Interviewer: An arginine on one of the target's helices stands out, held by a salt bridge, a hydrogen bond and packing at once. The target is the replicative helicase inhibitor G39P N-terminal domain-containing protein from Agrococcus pavilionensis.

Its sequence is: MRDSEMAKLLAVAATVDNRIVTREMVGGWMGAIGHLDYEASVRALHEHRRSSTEYLQPAHIAALVRDEAWSERGLPPAAEREAFEAFVSFTGELRDVAAAHWNDPEWRAERLDRARHEHHERAIEGSA

The starting 88-residue minibinder is: GGFYFMADEKEFYVVPEDDSEAEELEEKVKKAVEILKEKYPGYIKDNIYIEDDDMIVIPLSEEKPMSEKELMEFAKDLRKVLEKLLSQ

This is the structural model for those sequences.
């Protein structure tokens, strides 16, 4: 995003505390999240204000933009991200394959069982 | 029609919501500052201009700098005058 866009984003954020955005502030935020899309960042700002009472930080915007991009790719909801990553790590499944079947509990159970058996077989072979 | 403010010690910026509105907003900013010069004598330089086609710049005096309180009052006054001019 451009400096003028960051200034607009921060001006909207500052309406609650009635302060003037400074060029120094714009520079600092540009260093942290200037690579993000302006429109996505505006949506993230509004989402943060709707869902949180925390003082706005650049990291809040970055996380919400990433979560929106994740959701738009047909990947699991952001609330399920930790469970999804743990599943992929444990089973060794390709992320795209796991994402396509994430809403299939029988598929997930079968792959968890397969992975448990593979871990058990490797432990037995290592002890022989 | 929307606009936002940014400032540093040397310059006050008016940022249009939509970049396509910058030239019209510059005209209104020039008129607004002309009105406000009586209240802020010696604080504001001449030569208001557009930077990067997306920000209107109001140069501020280095010899008579605004305090933070004065800057906030200027911002309130400028917003009021600009909103009136844009509603015409």
């Amino acid at each position: 995003m451009r400096d003028s866009e960051m200034a607009k984003l921060l001006a909207v954020a500052a309406t609650v505390d009635n302060r003037i955005v400074t060029r120094e502030m714009v520079g600092g935020w540009m260093g942290a999240i200037g690579h993000l899309d302006y429109e996505a960042s505006v949506r993230a700002l509004h989402e943060h204000r709707r869902s949180s009472t925390e003082y706005l930080q650049p990291a809040h915007i970055a996380a919400l933009v990433r979560d929106e991009a994740w959701s738009e790719r047909g990947l699991p909801p952001a609330a399920e991200r930790e469970a999804f990553e743990a599943f992929v790590s444990f089973t060794g499944e390709l992320r795209d394959v796991a994402a396509a079947h994430w809403n299939d509990p029988e598929w997930r159970a079968e792959r968890l069982d397969r992975a448990r058996h593979e871990h058990h077989e490797r432990a037995i072979e290592g002890s022989a | 029609g929307g606009f936002y403010f940014m400032a540093d010690e040397k310059e006050f910026y008016v940022v249009p919501e939509d970049d396509s509105e910058a030239e019209e907003l510059e005209e209104k900013v020039k008129k607004a500052v002309e009105i406000l010069k009586e209240k802020y004598p010696g604080y504001i330089k001449d030569n208001i201009y557009i930077e990067d086609d997306d920000m209107i710049v109001i140069p501020l005096s280095e010899e008579k700098p605004m305090s933070e309180k004065e800057l906030m009052e200027f911002a309130k006054d400028l917003r009021k005058v600009l909103e009136k001019l844009l509603s015409q």

How do they meet?

Designer: All structures and outcomes here come from evaluating modelled interfaces, not from measurement. That arginine, Arg23, meets the binder's Met6, Tyr13 and Glu51. The binder's first strand pairs with the backbone of target Val21, while its aspartates reach target Arg2.

Interviewer: What does leucine in place of Met72, in the binder's second helix, do?

Designer: It is predicted to be neutral. Methionine grazes target Asn18 and Ile20; leucine rests more fully against Ile20, without evident benefit. The starting design remains the current lead.

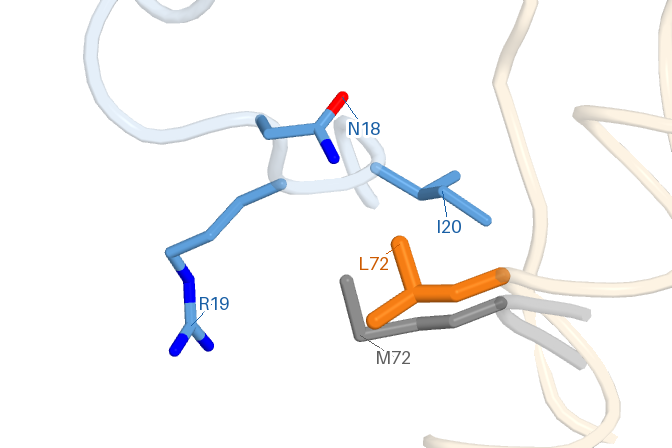
Leucine in place of Met72 beside target Asn18, Arg19 and Ile20, with the old side chain gray, the new orange and the target blue. These views use one predicted model apiece and draw its polar contacts as dashes; the text counts only contacts that most of the models share.

Interviewer: And histidine in place of Phe5 in the first strand, with asparagine in place of Asp54 in the fourth?

Designer: Computed binding goes down. Asparagine keeps the hydrogen bond to target Ser4 but, being uncharged, loses the salt bridge to Arg2. That may be the cost, though position 5 also shifts its faint contact from target Val21 to Ala11, and binder Leu71 leaves target Ile20.

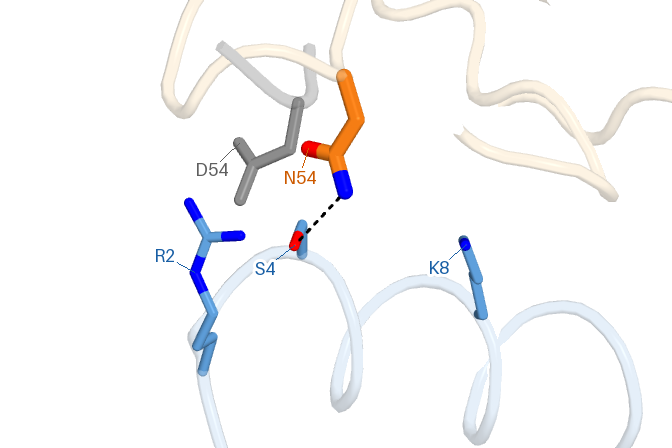
Asparagine in place of Asp54, with target Arg2, Ser4 and Lys8.

Interviewer: What about arginine in place of Ala7, serine in place of Pro16, glutamate in place of Asp19 and asparagine in place of Asp54?

Designer: That design ranks far lower, with no reliable placement on the target. Both aspartates pair with target Arg2 in the current lead, so disturbing them may contribute.

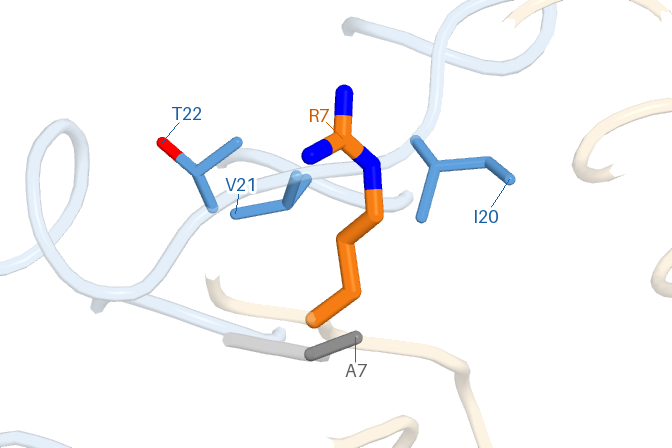
Arginine in place of binder Ala7, near target Ile20, Val21 and Thr22.

Interviewer: Tyrosine in place of Phe5, with histidine in place of Pro16 in the second strand?

Designer: Computed binding drops sharply, and the docking becomes uncertain. The original residues only brush target Val21 and Lys8, respectively, so their contacts don't explain it.

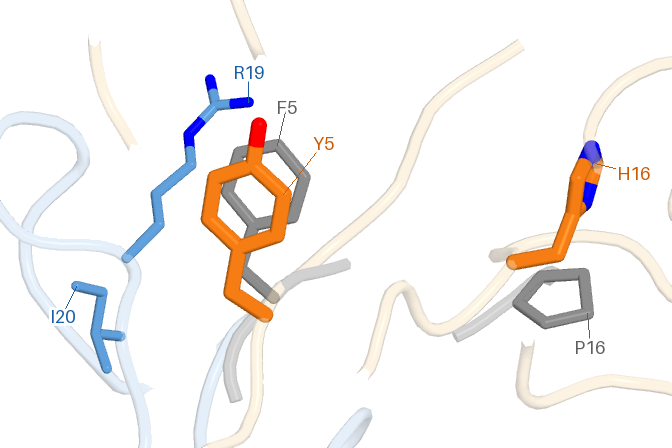
Tyrosine in place of Phe5 and histidine in place of Pro16, with target Arg19 and Ile20.

Interviewer: How about isoleucine in place of Ala7, glutamine in place of Asp8, tyrosine in place of Asp54 and aspartate in place of Met55?

Designer: The set is predicted to be strongly deleterious, leaving no trustworthy complex. Replacing the fourth-strand residues that meet target Arg2 and Ser4 may matter, but no mutation is isolated.

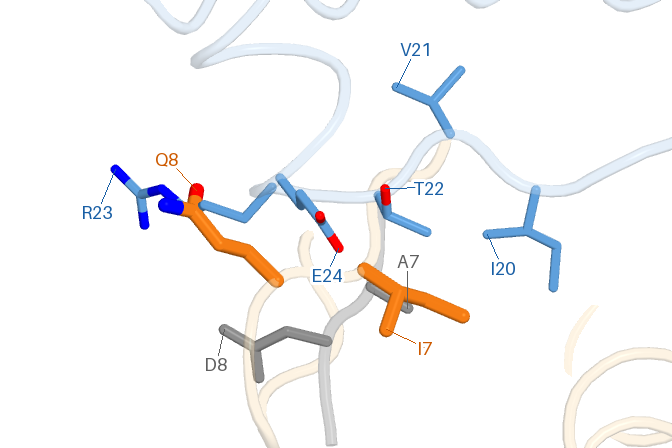
Isoleucine in place of binder Ala7 and glutamine in place of Asp8, overlaid on the earlier pose beside target Ile20 through Glu24.

Interviewer: Aspartate in place of Phe5, valine in place of Ala7, lysine in place of Pro16 and glutamine in place of Glu17?

Designer: This ranks far worse and cannot be placed with confidence. Aspartate suits strands poorly and might unsettle the nearby pairing with target Val21.

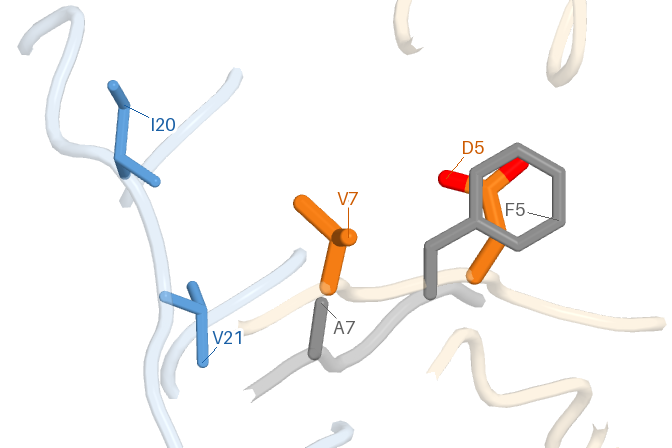
Valine in place of binder Ala7 and aspartate in place of Phe5, with target Ile20 and Val21.

Interviewer: What happens with isoleucine in place of Val15, in the second strand?

Designer: Computed binding goes up, making this the current lead. Both residues lie against target Ser4 and Lys8. Isoleucine keeps valine's strand-friendly branching, and its extra carbon probably fills the space better.

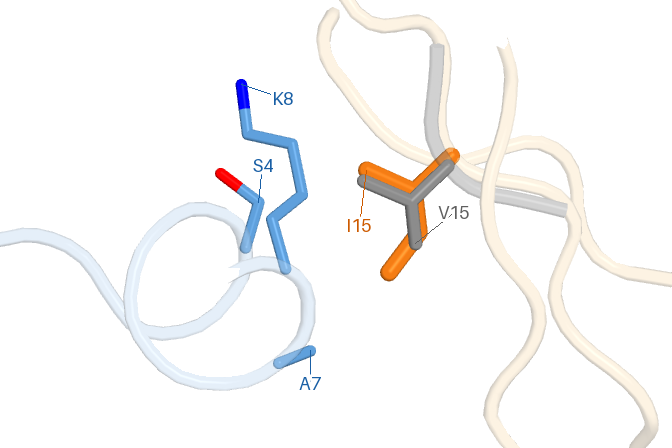
Isoleucine in place of Val15, with target Ser4, Ala7 and Lys8.

Interviewer: And leucine in place of both Ala7 and the loop residue Glu17?

Designer: The design ranks far lower, without a dependable arrangement. The old residues make backbone hydrogen bonds with target Val21 and Lys8, which leucine could in principle keep, so the cause is unclear.

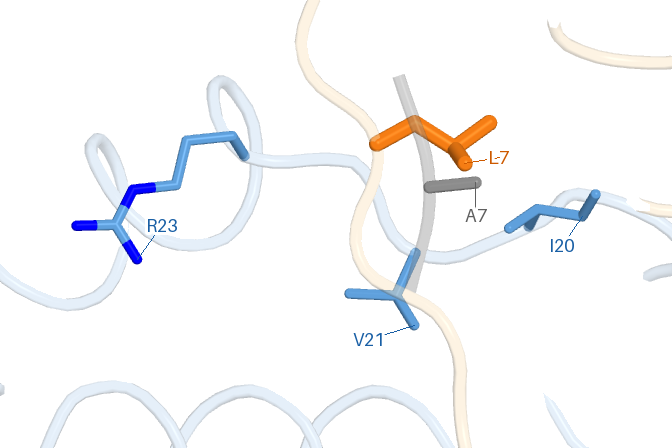
Leucine in place of binder Ala7, with target Ile20, Val21 and Arg23.

Interviewer: Serine in place of Pro16, with alanine in place of Glu51 in the third strand?

Designer: Computed binding goes down steeply. Serine skims target Lys8 as proline does, but alanine loses the salt bridge to Arg23, a plausible cause. Binder Asp54 also stops nestling against target Ser4, while binder Asp52 gains a backbone hydrogen bond to target Arg2.

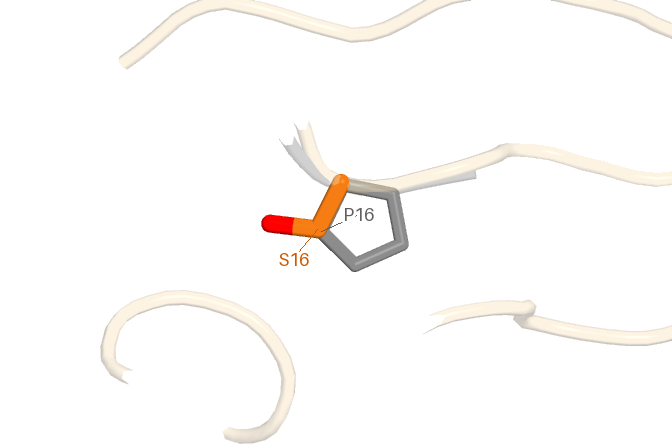
Serine in place of Pro16, with no target residue close enough to draw.

Interviewer: What about tryptophan in place of Met6, in the first strand?

Designer: It is predicted to be highly deleterious, with no credible docking. Flexible methionine fits among target Ala7, Val21, Thr22, Arg23 and Val26, where a rigid double ring probably cannot.

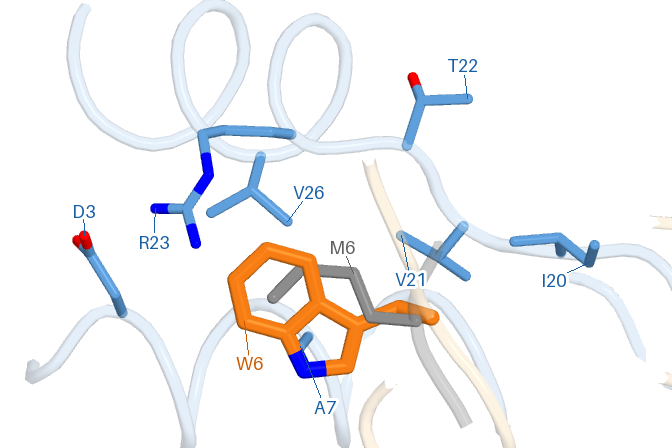
Tryptophan in place of Met6, with target residues including Ala7, Val21, Arg23 and Val26.

Interviewer: And tyrosine in place of Met6?

Designer: It ranks far worse too, again with uncertain placement. Even this smaller ring seems unsuited to methionine's niche.

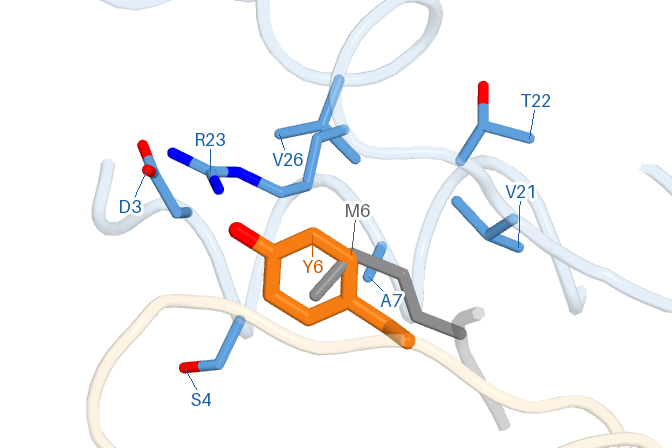
Tyrosine in place of Met6, with target residues including Ser4, Ala7, Arg23 and Val26.

Interviewer: In the loops, glycine in place of Asp8 and glutamine in place of Glu17?

Designer: The pair ranks higher and joins the current lead. Position 8 still grazes target Arg23, and position 17 keeps its backbone hydrogen bond to target Lys8, so the contacts leave the gain unexplained.

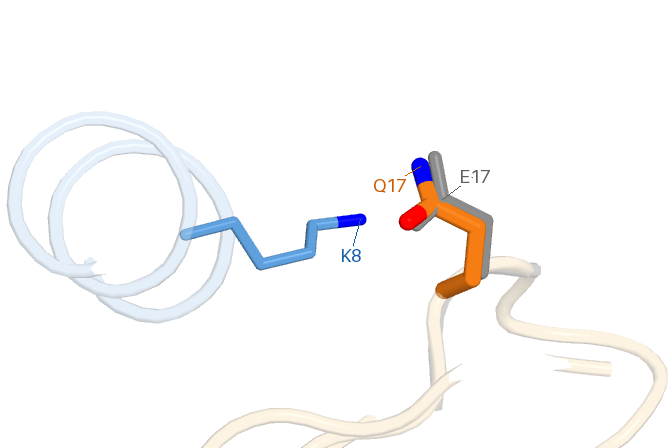
Glutamine in place of Glu17, with target Lys8.

Interviewer: How does leucine in place of Met72 fare in this background?

Designer: Computed binding is essentially unchanged, so methionine stays. Either side chain covers target Ile20, and a new contact there from binder Phe12 brings no clear advantage.

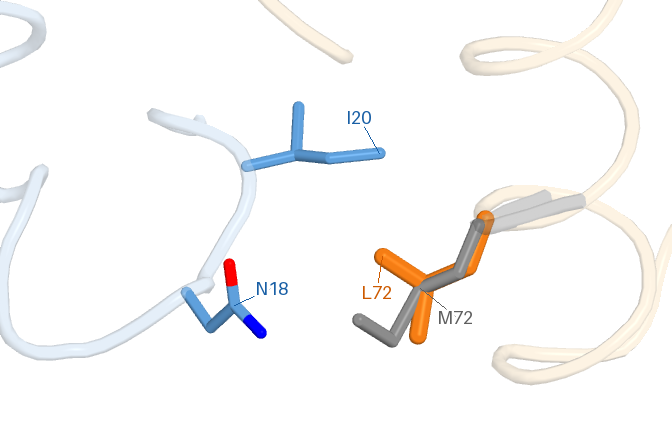
Leucine in place of Met72, with target Asn18 and Ile20.

Interviewer: Aspartate in place of both Tyr4 and Phe5, lysine in place of Met6 and valine in place of Met55?

Designer: That ranks much lower, and no convincing complex emerges. Tyr4 normally lies across target Lys8, Ala11 and Val12; burying charges there and in methionine's niche is probably costly.

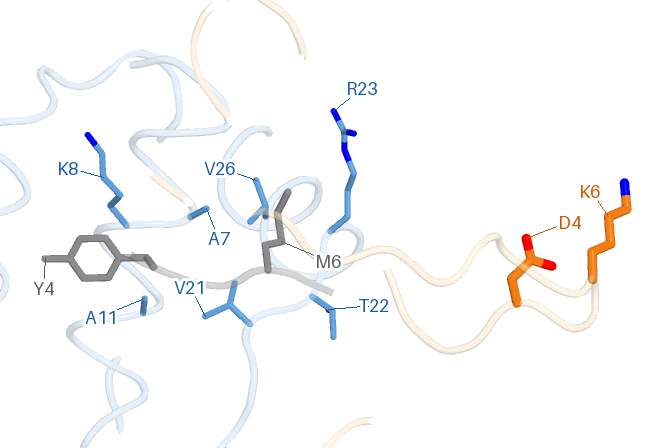
Lysine in place of Met6 and aspartate in place of Tyr4, overlaid on the earlier pose near target Lys8, Ala11, Arg23 and Val26.

Interviewer: Valine in place of Tyr4, phenylalanine in place of Ala7, and lysine in place of both Glu26 and Glu68 in the helices?

Designer: The combination is predicted to be beneficial and becomes the current lead. Phenylalanine keeps the backbone hydrogen bonds, by now to target Val21 and Arg23, and adds packing against Ile20 and Thr22. Valine retains target Lys8 and Ala11 but loses Val12. Binder Lys68 just reaches target Ile20, and Lys26 makes no lasting contact. The new ring may drive the gain, but its effect isn't isolated.

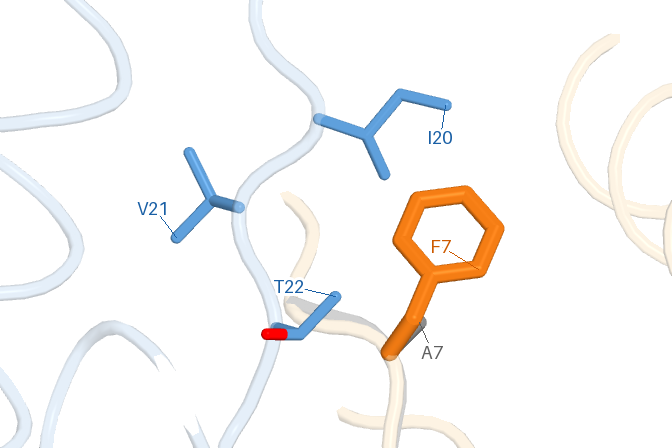
Phenylalanine in place of binder Ala7, with target Ile20, Val21 and Thr22.

Interviewer: Glutamate in place of Val4, proline in place of Phe7, leucine in place of Pro16 and lysine in place of Gln17?

Designer: Computed binding falls a long way, and the binder's position is unresolved. Among other possible causes, proline lacks the amide hydrogen used in strand pairing, which could loosen the bonds to target Val21 and Arg23.

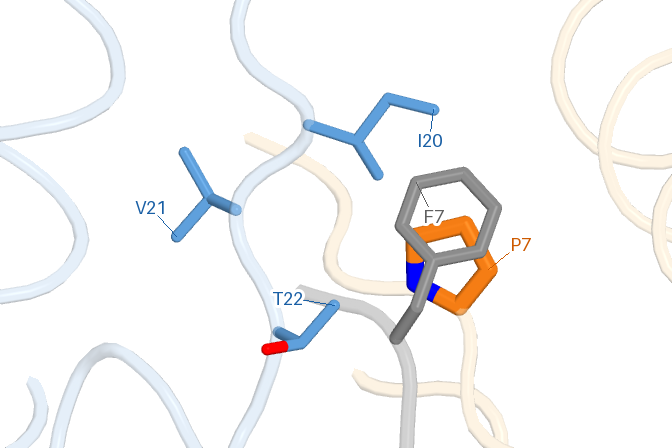
Proline in place of Phe7, overlaid on the earlier pose beside target Ile20, Val21 and Thr22.

Interviewer: Which design ranks highest overall?

Designer: The one carrying Val4, Phe7, Gly8, Ile15, Gln17, Lys26 and Lys68. It ranks far better than the start, with a confidently predicted interface.

Its sequence is: GGFVFMFGEKEFYVIPQDDSEAEELKEKVKKAVEILKEKYPGYIKDNIYIEDDDMIVIPLSEEKPMSKKELMEFAKDLRKVLEKLLSQ

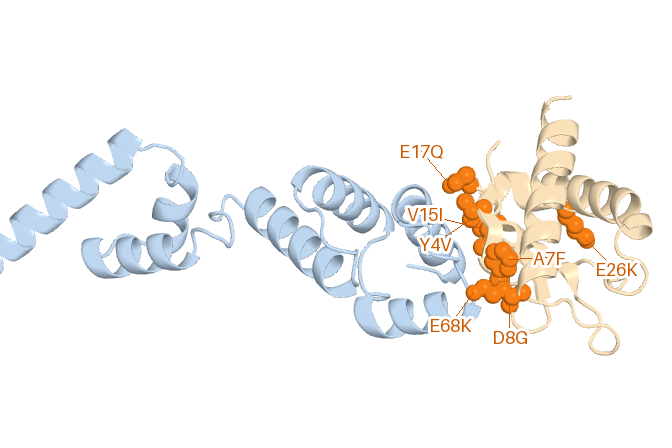
The whole final complex, target pale blue and binder pale orange, with side chains that differ from the start as orange spheres.

Interviewer: So what does this target want from a binder?

Designer: The predictions favor a strand paired with target Val21 and Arg23, carrying flexible, nonpolar Met6 and, probably, an aromatic ring at position 7 over target Ile20 and Thr22. Nonpolar binder Val4 and Ile15 cover the helix around target Lys8, and position 72 accepts methionine or leucine. Around that core, they favor acids facing basic residues: binder Glu51, helped by Tyr13, at target Arg23, and binder Asp19 and Asp54 at target Arg2.

They disfavor tryptophan or tyrosine at position 6. On the less certain evidence of combined mutations, they also disfavor removing the acids at 51 and 54, replacing Phe5 or Pro16, and putting charges or proline in the first strand.